Client: The target is a YdhG-like domain-containing protein from Streptomycetaceae, possibly a single domain of it: MDRVQEYIDAIPPGHRPLFDRVSGLILKEFPQVSVALSYGMPTYRVGKRRLYIGVWWHGVSIYGWGTDRDGGFSARHPTLISGKATIRLRSMDMAAVTDDELRALIRAALTA

The starting binder is this nanobody: EVQLVESGGGVVQPGRSLRLSCAASGFTFKDYFMHWVRQAPGKGLEWIGNIFSEDITEYNPSLKSLVTISRDDSTNTLYLQMNSLRAEDTAIYYCARQLEFHFDLGDLYWGKGTLVTVSS

This is the structural model for those sequences.
């Protein structure tokens, strides 16, 4: 629990607003969500579902939504997909992605 | 003790393909993101990509079409497939394991590296 806060406090200023935006939307959509540090990154769990939010040197990556559970995000933003199923967001991408799109991803990923 | 040992480097002709391996020990391999990073002579570090599972991978956009990262959790081995090699791909290639704080490319646990030289 406090390991998650240590991670968040250490996020470089250049990536912190992007992390806060994604994390804030998850917490708002799922106030009961469990947050822990798993695989070296904040992990948001609802039941058996989870999302990992990793902060890297290049920005913020979102993992773990599962096949076909992205609320149409990949179809709308194919250039933000890395590998098979990773959403890669940089500060320059913030204006191109709406909160409604992120909420749709979050709902699709964390709803059973 | 965590160990990462890369292999498969050597001299290869331009246009050829090469597969590098990284043997991991001393930790529960399947639980960690693994990375490939390279450093060309006289250049800085260049991140190639990472992998957690077949479906959870990420690549440097400039290298995405040239490389494929895979892993075999039953043998604790990480792989880098490189195709259509060019002289500018000459570098030391490092396998690296994720650390808890990984906000800087240097904040990984690094292997010893394997040298790939692309030369006629």
């Amino acid at each position: 629990m406090d390991r998650v806060q240590e991670y968040i406090d250490a996020i470089p200023p250049g990536h912190r607003p992007l992390f806060d935006r994604v994390s804030g939307l998850i917490l708002k959509e799922f106030p009961q969500v469990s947050v822990a540090l798993s695989y070296g990154m904040p992990t948001y769990r609802v039941g058996k579902r989870r999302l990992y939010i990793g902060v890297w040197w290049h920005g913020v990556s979102i993992y773990g939504w599962g096949t076909d559970r992205d609320g149409g995000f990949s179809a709308r933003h194919p250039t933000l997909i890395s590998g098979k199923a990773t959403i890669r967001l940089r500060s320059m991408d913030m204006a191109a992605v709406t909160d409604d799109e992120l909420r749709a991803l979050i709902r699709a990923a964390l709803t059973a | 003790e965590v160990q990462l040992v890369e292999s498969g480097g050597g001299v290869v002709q331009p246009g050829r393909s090469l597969r590098l391996s990284c043997a991991a020990s001393g930790f529960t391999f399947k639980d960690y993101f693994m990375h490939w990073v390279r450093q060309a002579p006289g250049k800085g570090l260049e991140w190639i990509g990472n992998i957690f599972s077949e479906d959870i991978t990420e690549y440097n956009p400039s290298l995405k079409s040239l490389v494929t990262i895979s892993r075999d959790d039953s043998t604790n081995t990480l792989y880098l497939q490189m195709n259509s090699l060019r002289a500018e791909d000459t570098a030391i290639y490092y396998c690296a394991r994720q650390l808890e704080f990984h906000f800087d490319l240097g904040d990984l646990y690094w292997g010893k590296g394997t040298l790939v030289t692309v030369s006629s």

Where do they meet?

Consultant: Numbering runs sequentially along each chain, with no antibody scheme. The nanobody's CDR3 lies against a target helix bearing Arg3, Tyr7 and Ile11, and reaches target Trp56 and Trp57. CDR1 sits near target Tyr39 and Met41, while CDR2 covers the target strands carrying Tyr63 and Arg88 and the loop around Lys84. These structures and all effects on binding are computed predictions, presumably sensible estimates, but not measurements.

Client: Binder Ser53, in CDR2, has no steady contact with the target. What does S53G do?

Consultant: It is disfavored by the calculation, so the starting design remains the baseline. The variant has no reliable placement on the target, and no lost Ser53 contact explains that. Glycine may make the loop too flexible.

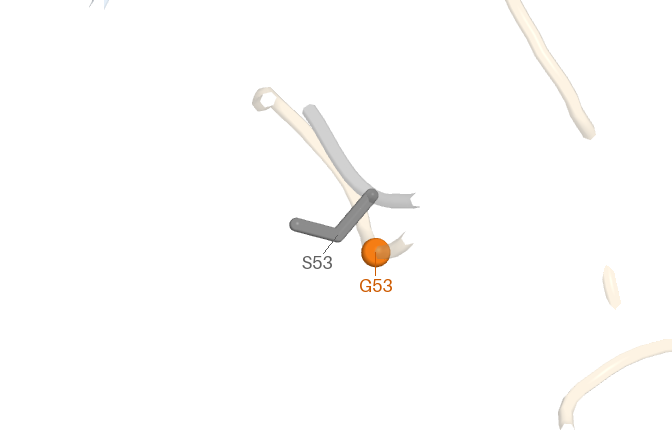
S53G is overlaid on the earlier pose, with the old side chain gray and the new residue orange; target residues, blue in close-ups, are too distant to be drawn here. These views use one predicted model apiece and draw its polar contacts as dashes; some don't hold up in repeat predictions, and the text doesn't count them.

Client: Phe103 in CDR3 nestles among target Tyr7, Ala10, Ile11, Pro12 and Val55. How about F103L?

Consultant: That mutation is predicted to be damaging, and the binding pose becomes uncertain. Leucine is still hydrophobic, but probably cannot fill this pocket as a broad, flat ring does.

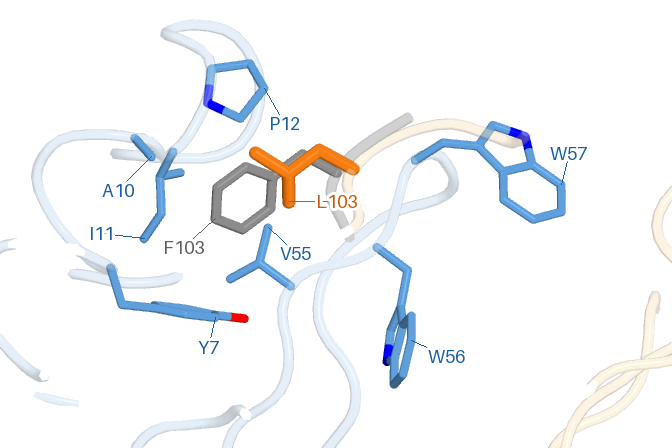
F103L is shown with target Tyr7, Ala10, Ile11, Pro12 and Val55.

Client: And L105G? That CDR3 leucine rests against target Trp57.

Consultant: The calculation disfavors it and yields no dependable complex. Glycine leaves no side chain to cover the tryptophan, and it may also loosen the loop.

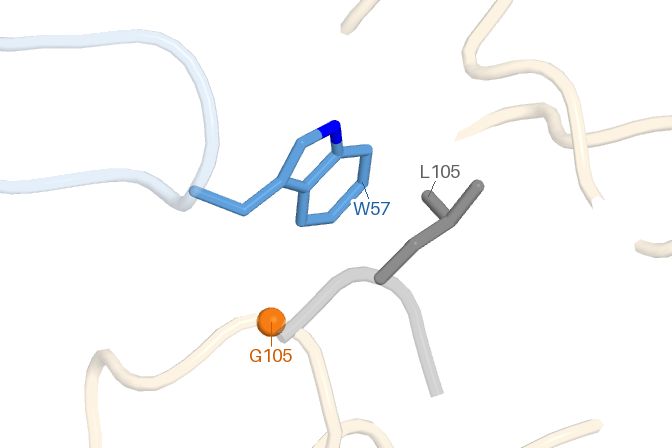
L105G is shown beside target Trp57.

Client: Its neighbor in the binder, Asp104, only grazes target Trp57. What happens with D104E?

Consultant: It is predicted to be tolerated, with no real change, so the baseline keeps aspartate. Glutamate also just grazes Trp57. Elsewhere, binder His35 gains contact with target Trp57, and binder Gln98 loses contact with target Trp56. A longer acid seems to find nothing more to hold.

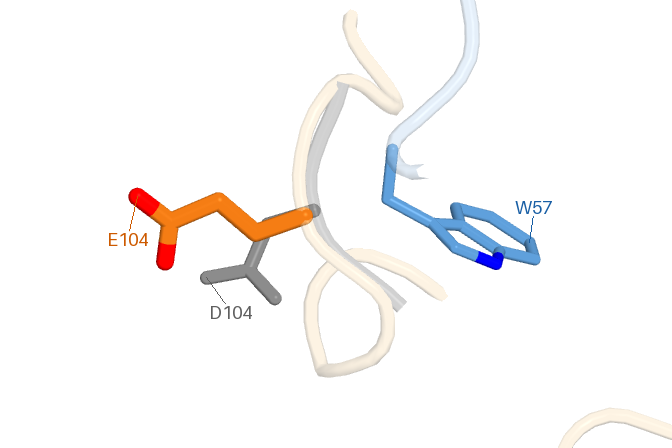
D104E is shown near target Trp57.

Client: In CDR1, Asp31 lies against target Tyr39. How does D31V fare?

Consultant: The predicted effect is neutral, and the mutation is not kept. Valine touches the same tyrosine, which suggests that this contact does not depend on a charge.

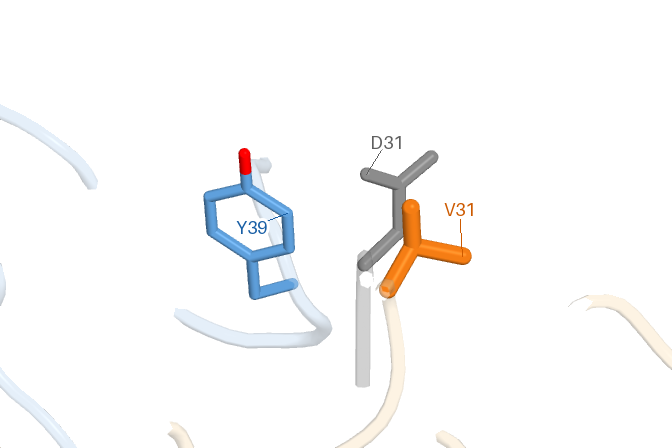
D31V is shown with target Tyr39.

Client: What about F103Y, at the binder ring that sits between the target helix and Val55?

Consultant: This design is disfavored, and its position on the target is unresolved. Tyrosine adds a hydroxyl that may be too bulky or too polar for the pocket. Taken with the leucine result, that points to a close fit around phenylalanine.

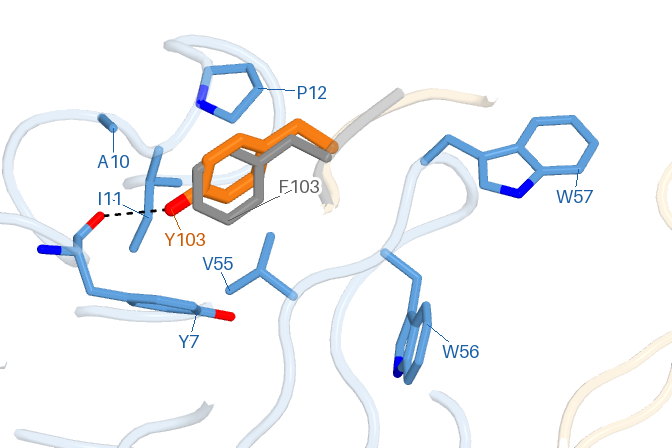
F103Y is shown among target Tyr7, Ala10, Ile11, Pro12 and Val55.

Client: Gln98 in CDR3 hydrogen-bonds to the backbone of target Tyr39 and touches target Trp56. What does Q98M give?

Consultant: A damaging effect is predicted, with no trustworthy pose. Methionine is similar in size but lacks the amide, so the loss of hydrogen bonding is a plausible cause.

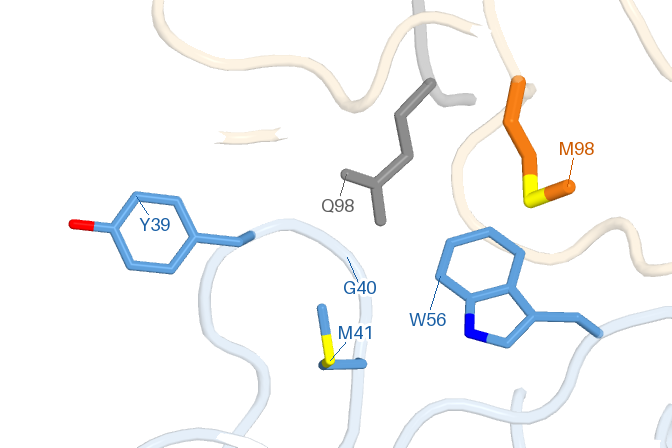
Q98M is shown with target Tyr39, Gly40, Met41 and Trp56.

Client: Phe33 in CDR1 presses against target Met41 and Tyr63. How does F33Y come out?

Consultant: It is strongly disfavored by the calculation. There is no reliable structure to inspect, but the site may be too crowded for an added hydroxyl, or may bury it without a partner.

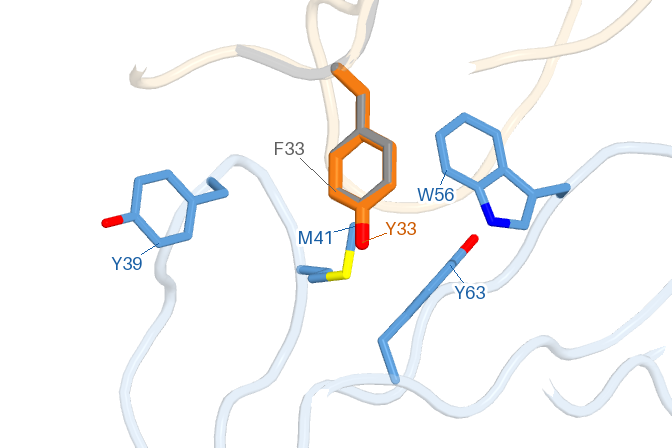
F33Y is overlaid on the earlier pose, with target Tyr39, Met41, Trp56 and Tyr63.

Client: Glu100 in CDR3 forms a salt bridge with target Arg3 and leans on target Leu37. And E100D?

Consultant: The mutation is predicted to be damaging, and the nanobody no longer docks convincingly. Aspartate keeps the charge but is one carbon shorter, so reach probably matters for both contacts.

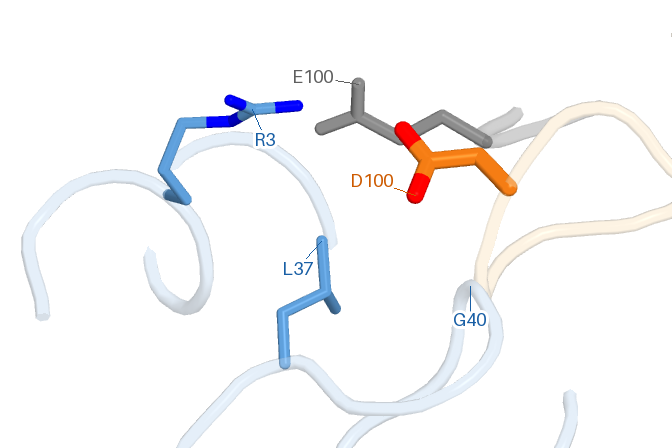
E100D is overlaid on the earlier pose, with target Arg3, Leu37 and Gly40.

Client: His102 in CDR3 touches target Tyr7 and Trp56 and hydrogen-bonds to the backbone of target Gly40. What about H102D?

Consultant: The calculation disfavors this design and leaves its pose in doubt. A negative charge is probably costly to bury beside aromatic rings and backbone carbonyls.

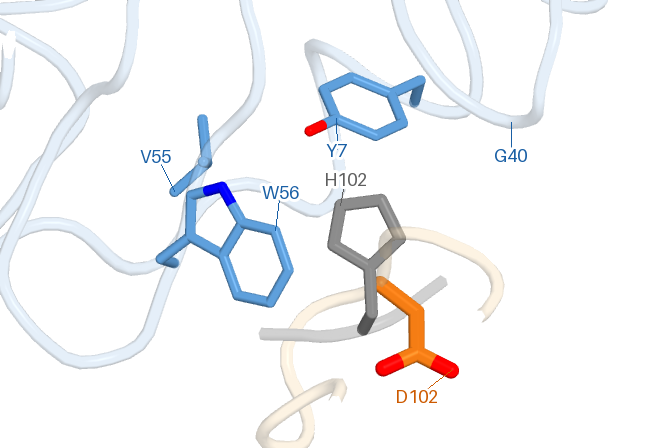
H102D is shown with target Tyr7, Gly40, Val55 and Trp56.

Client: Back at binder Leu105, on target Trp57, what does L105M do?

Consultant: It is predicted to be tolerated without gain, so leucine stays. Methionine covers the same tryptophan. Set against the glycine result, this suggests that the position needs some hydrophobic bulk but is less strict about shape.

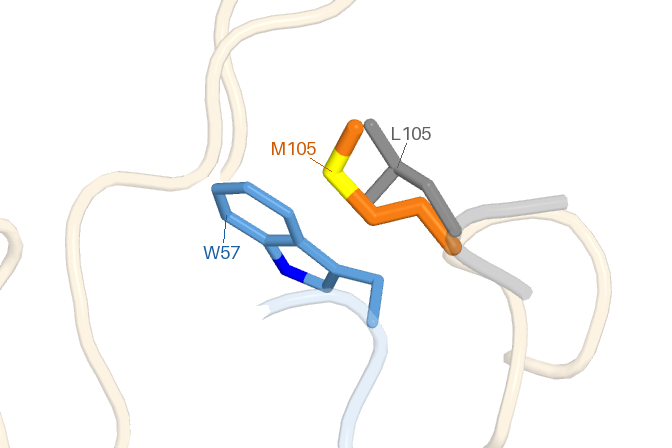
L105M is shown beside target Trp57.

Client: Phe101 in CDR3 lies along Glu6 and Tyr7 of the target helix. How about F101N?

Consultant: It is probably damaging, though the prediction is less certain here. No clear pose emerges. A small, polar asparagine would presumably cover less of the helix than the ring does.

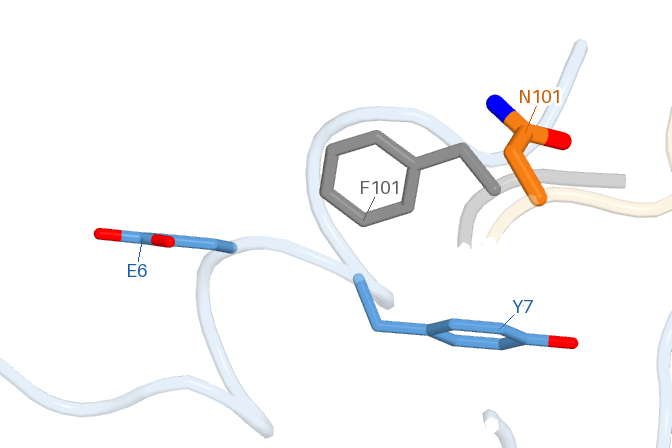
F101N is shown with target Glu6 and Tyr7.

Client: What does F33M do to the CDR1 position that contacts target Met41 and Tyr63?

Consultant: It is strongly favored by the calculation and becomes the baseline. Met33 settles against target Trp56, while binder Phe52 gains contacts with target Met41, Tyr52 and Tyr63. In exchange, binder Glu58 loses its hydrogen bond to target His58 and its packing against target Arg88, and the backbone of binder Tyr59 loses its bond to target Ser82. A slim, flexible side chain may let CDR2 seat more closely, which would also fit the poor result with bulkier tyrosine.

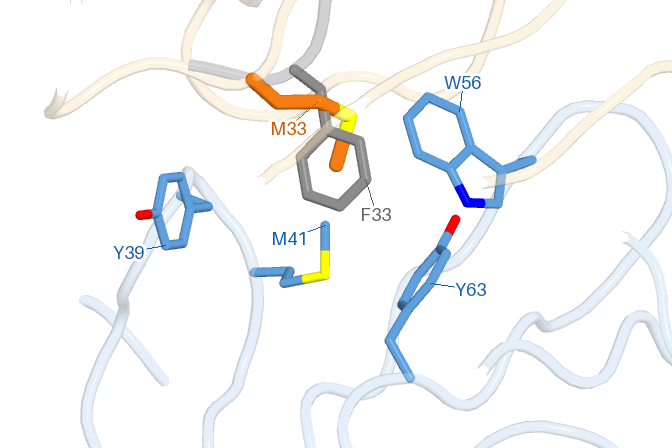
F33M is shown with target Tyr39, Met41, Trp56 and Tyr63.

Client: In this baseline, binder His102 contacts only target Trp56. What happens with H102S?

Consultant: It is predicted to be advantageous, making F33M/H102S the baseline. Serine only brushes target Val55 and Trp56, so new contacts do not explain the gain. A small, neutral residue may relieve crowding without the charge of aspartate, although that earlier design still had Phe33.

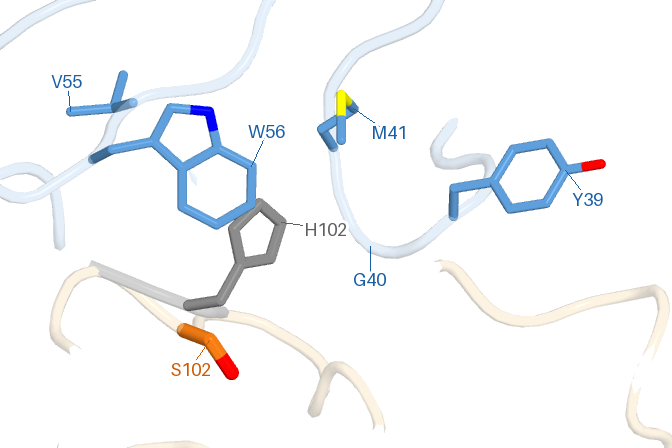
H102S is shown with target Tyr39, Gly40, Met41, Val55 and Trp56.

Client: Glu58 in CDR2 now hydrogen-bonds to target Ser61 and Tyr63, lies against Tyr63 and Thr86, and forms a salt bridge with Arg88. What about E58L?

Consultant: The calculation disfavors it heavily, so glutamate stays. Leucine touches target Tyr63, Ser82, Thr86 and Arg88, but makes none of those polar bonds. Binder Tyr59 regains its backbone bond to target Ser82, while binder Glu54 loses one to target Lys84 and binder Ile56 parts from target Tyr52. Hydrophobic contact apparently cannot replace the polar network.

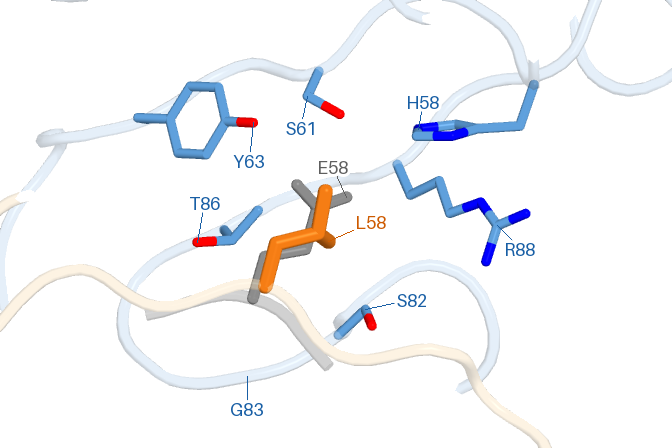
E58L is shown with target Ser61, Tyr63, Ser82, Thr86 and Arg88.

Client: Binder Asp104 still makes only glancing contact with target Trp57. How does D104Y fare?

Consultant: This design is favored, and the baseline becomes F33M/H102S/D104Y. Tyr104 rests on target Pro12. Binder Glu58 also gains contact with target Ser82, and binder Glu54 loses its backbone bond to target Lys84. Aromatic rings stack well on proline, which may be why tyrosine helps where glutamate makes no difference.

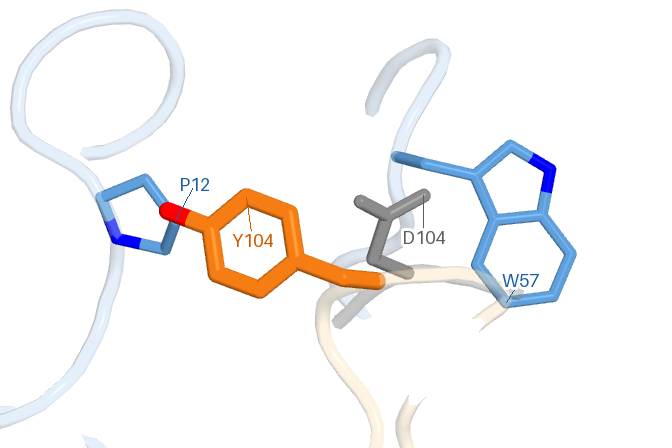
D104Y is shown with target Pro12 and Trp57.

Client: Asp55 in CDR2 lies against target Lys84 and forms a salt bridge with it. And D55P?

Consultant: The prediction is essentially unchanged, so proline is tolerated but not carried forward. It hardly reaches Lys84, but binder Ser53 now touches target Tyr39, and binder Glu54 forms a salt bridge with target Arg50. Those gains may offset the loss.

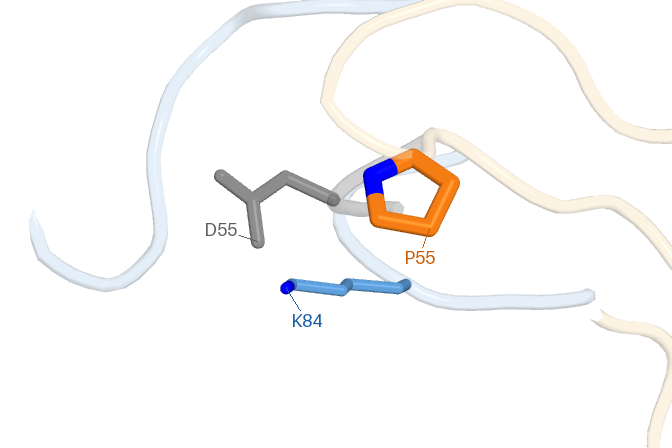
D55P is shown near target Lys84.

Client: Phe52 in CDR2 contacts target Tyr39, Met41, Tyr52 and Tyr63. What does F52I give?

Consultant: It is predicted to be advantageous and joins the baseline. Isoleucine keeps the same partners, binder Met33 gains target Tyr39 and Tyr63, and binder Glu54 recovers its backbone bond to target Lys84. Binder Asp55 loses its salt bridge to that lysine, and binder Ile56 loses contact with target Tyr52. The smaller side chain probably leaves room for Met33 to share this patch.

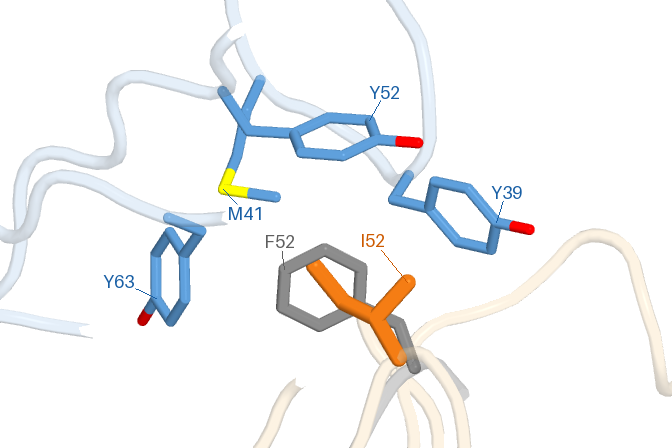
F52I is shown with target Tyr39, Met41, Tyr52 and Tyr63.

Client: Binder Asp31 now only skims target Tyr39. How about D31I?

Consultant: The calculation is indifferent to it, and the baseline stands. Isoleucine makes the same faint contact. As with valine, the position seems too peripheral for a hydrophobic side chain to add anything.

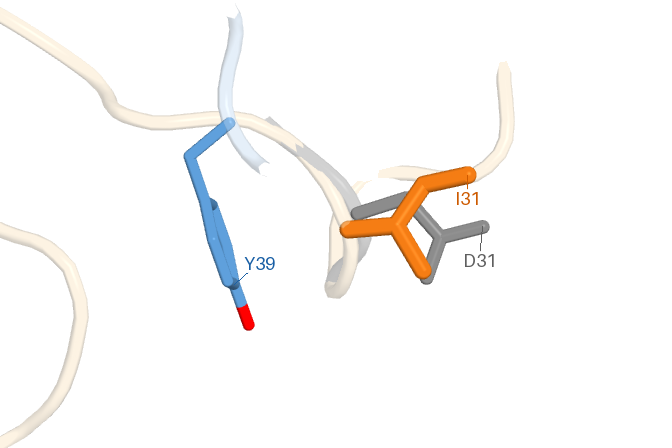
D31I is shown with target Tyr39.

Client: Which design is best overall?

Consultant: F33M/F52I/H102S/D104Y is strongly favored over the start, and its interface is predicted with confidence. Its sequence is: EVQLVESGGGVVQPGRSLRLSCAASGFTFKDYMMHWVRQAPGKGLEWIGNIISEDITEYNPSLKSLVTISRDDSTNTLYLQMNSLRAEDTAIYYCARQLEFSFYLGDLYWGKGTLVTVSS

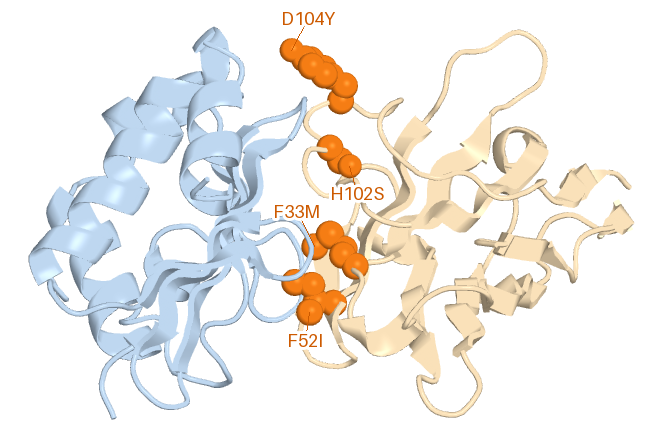
The whole final complex is shown with the target pale blue, the binder pale orange, and the side chains that differ from the start as orange spheres.

Client: So what does this target want from a binder?

Consultant: Around the target helix and Pro12, the predictions favor aromatic residues in CDR3: phenylalanine at 103, tyrosine at 104 and probably phenylalanine at 101. Binder position 105 suits leucine or methionine against target Trp57. On the patch around target Tyr39, Met41 and Tyr63, the preference is for leaner hydrophobic side chains, with binder Met33 and Ile52 in place of rings. At binder position 102, small, neutral serine is favored.

The polar residues to keep in the binder are Glu58, facing target Ser61 and Tyr63, Glu100, reaching target Arg3, and Gln98, beside target Trp56. Binder positions 31 and 55 look more forgiving. The predictions argue against tyrosine at 33, tyrosine or leucine at 103, aspartate at 100 or 102, hydrophobic replacements at 58 or 98, and glycine at 53 or 105.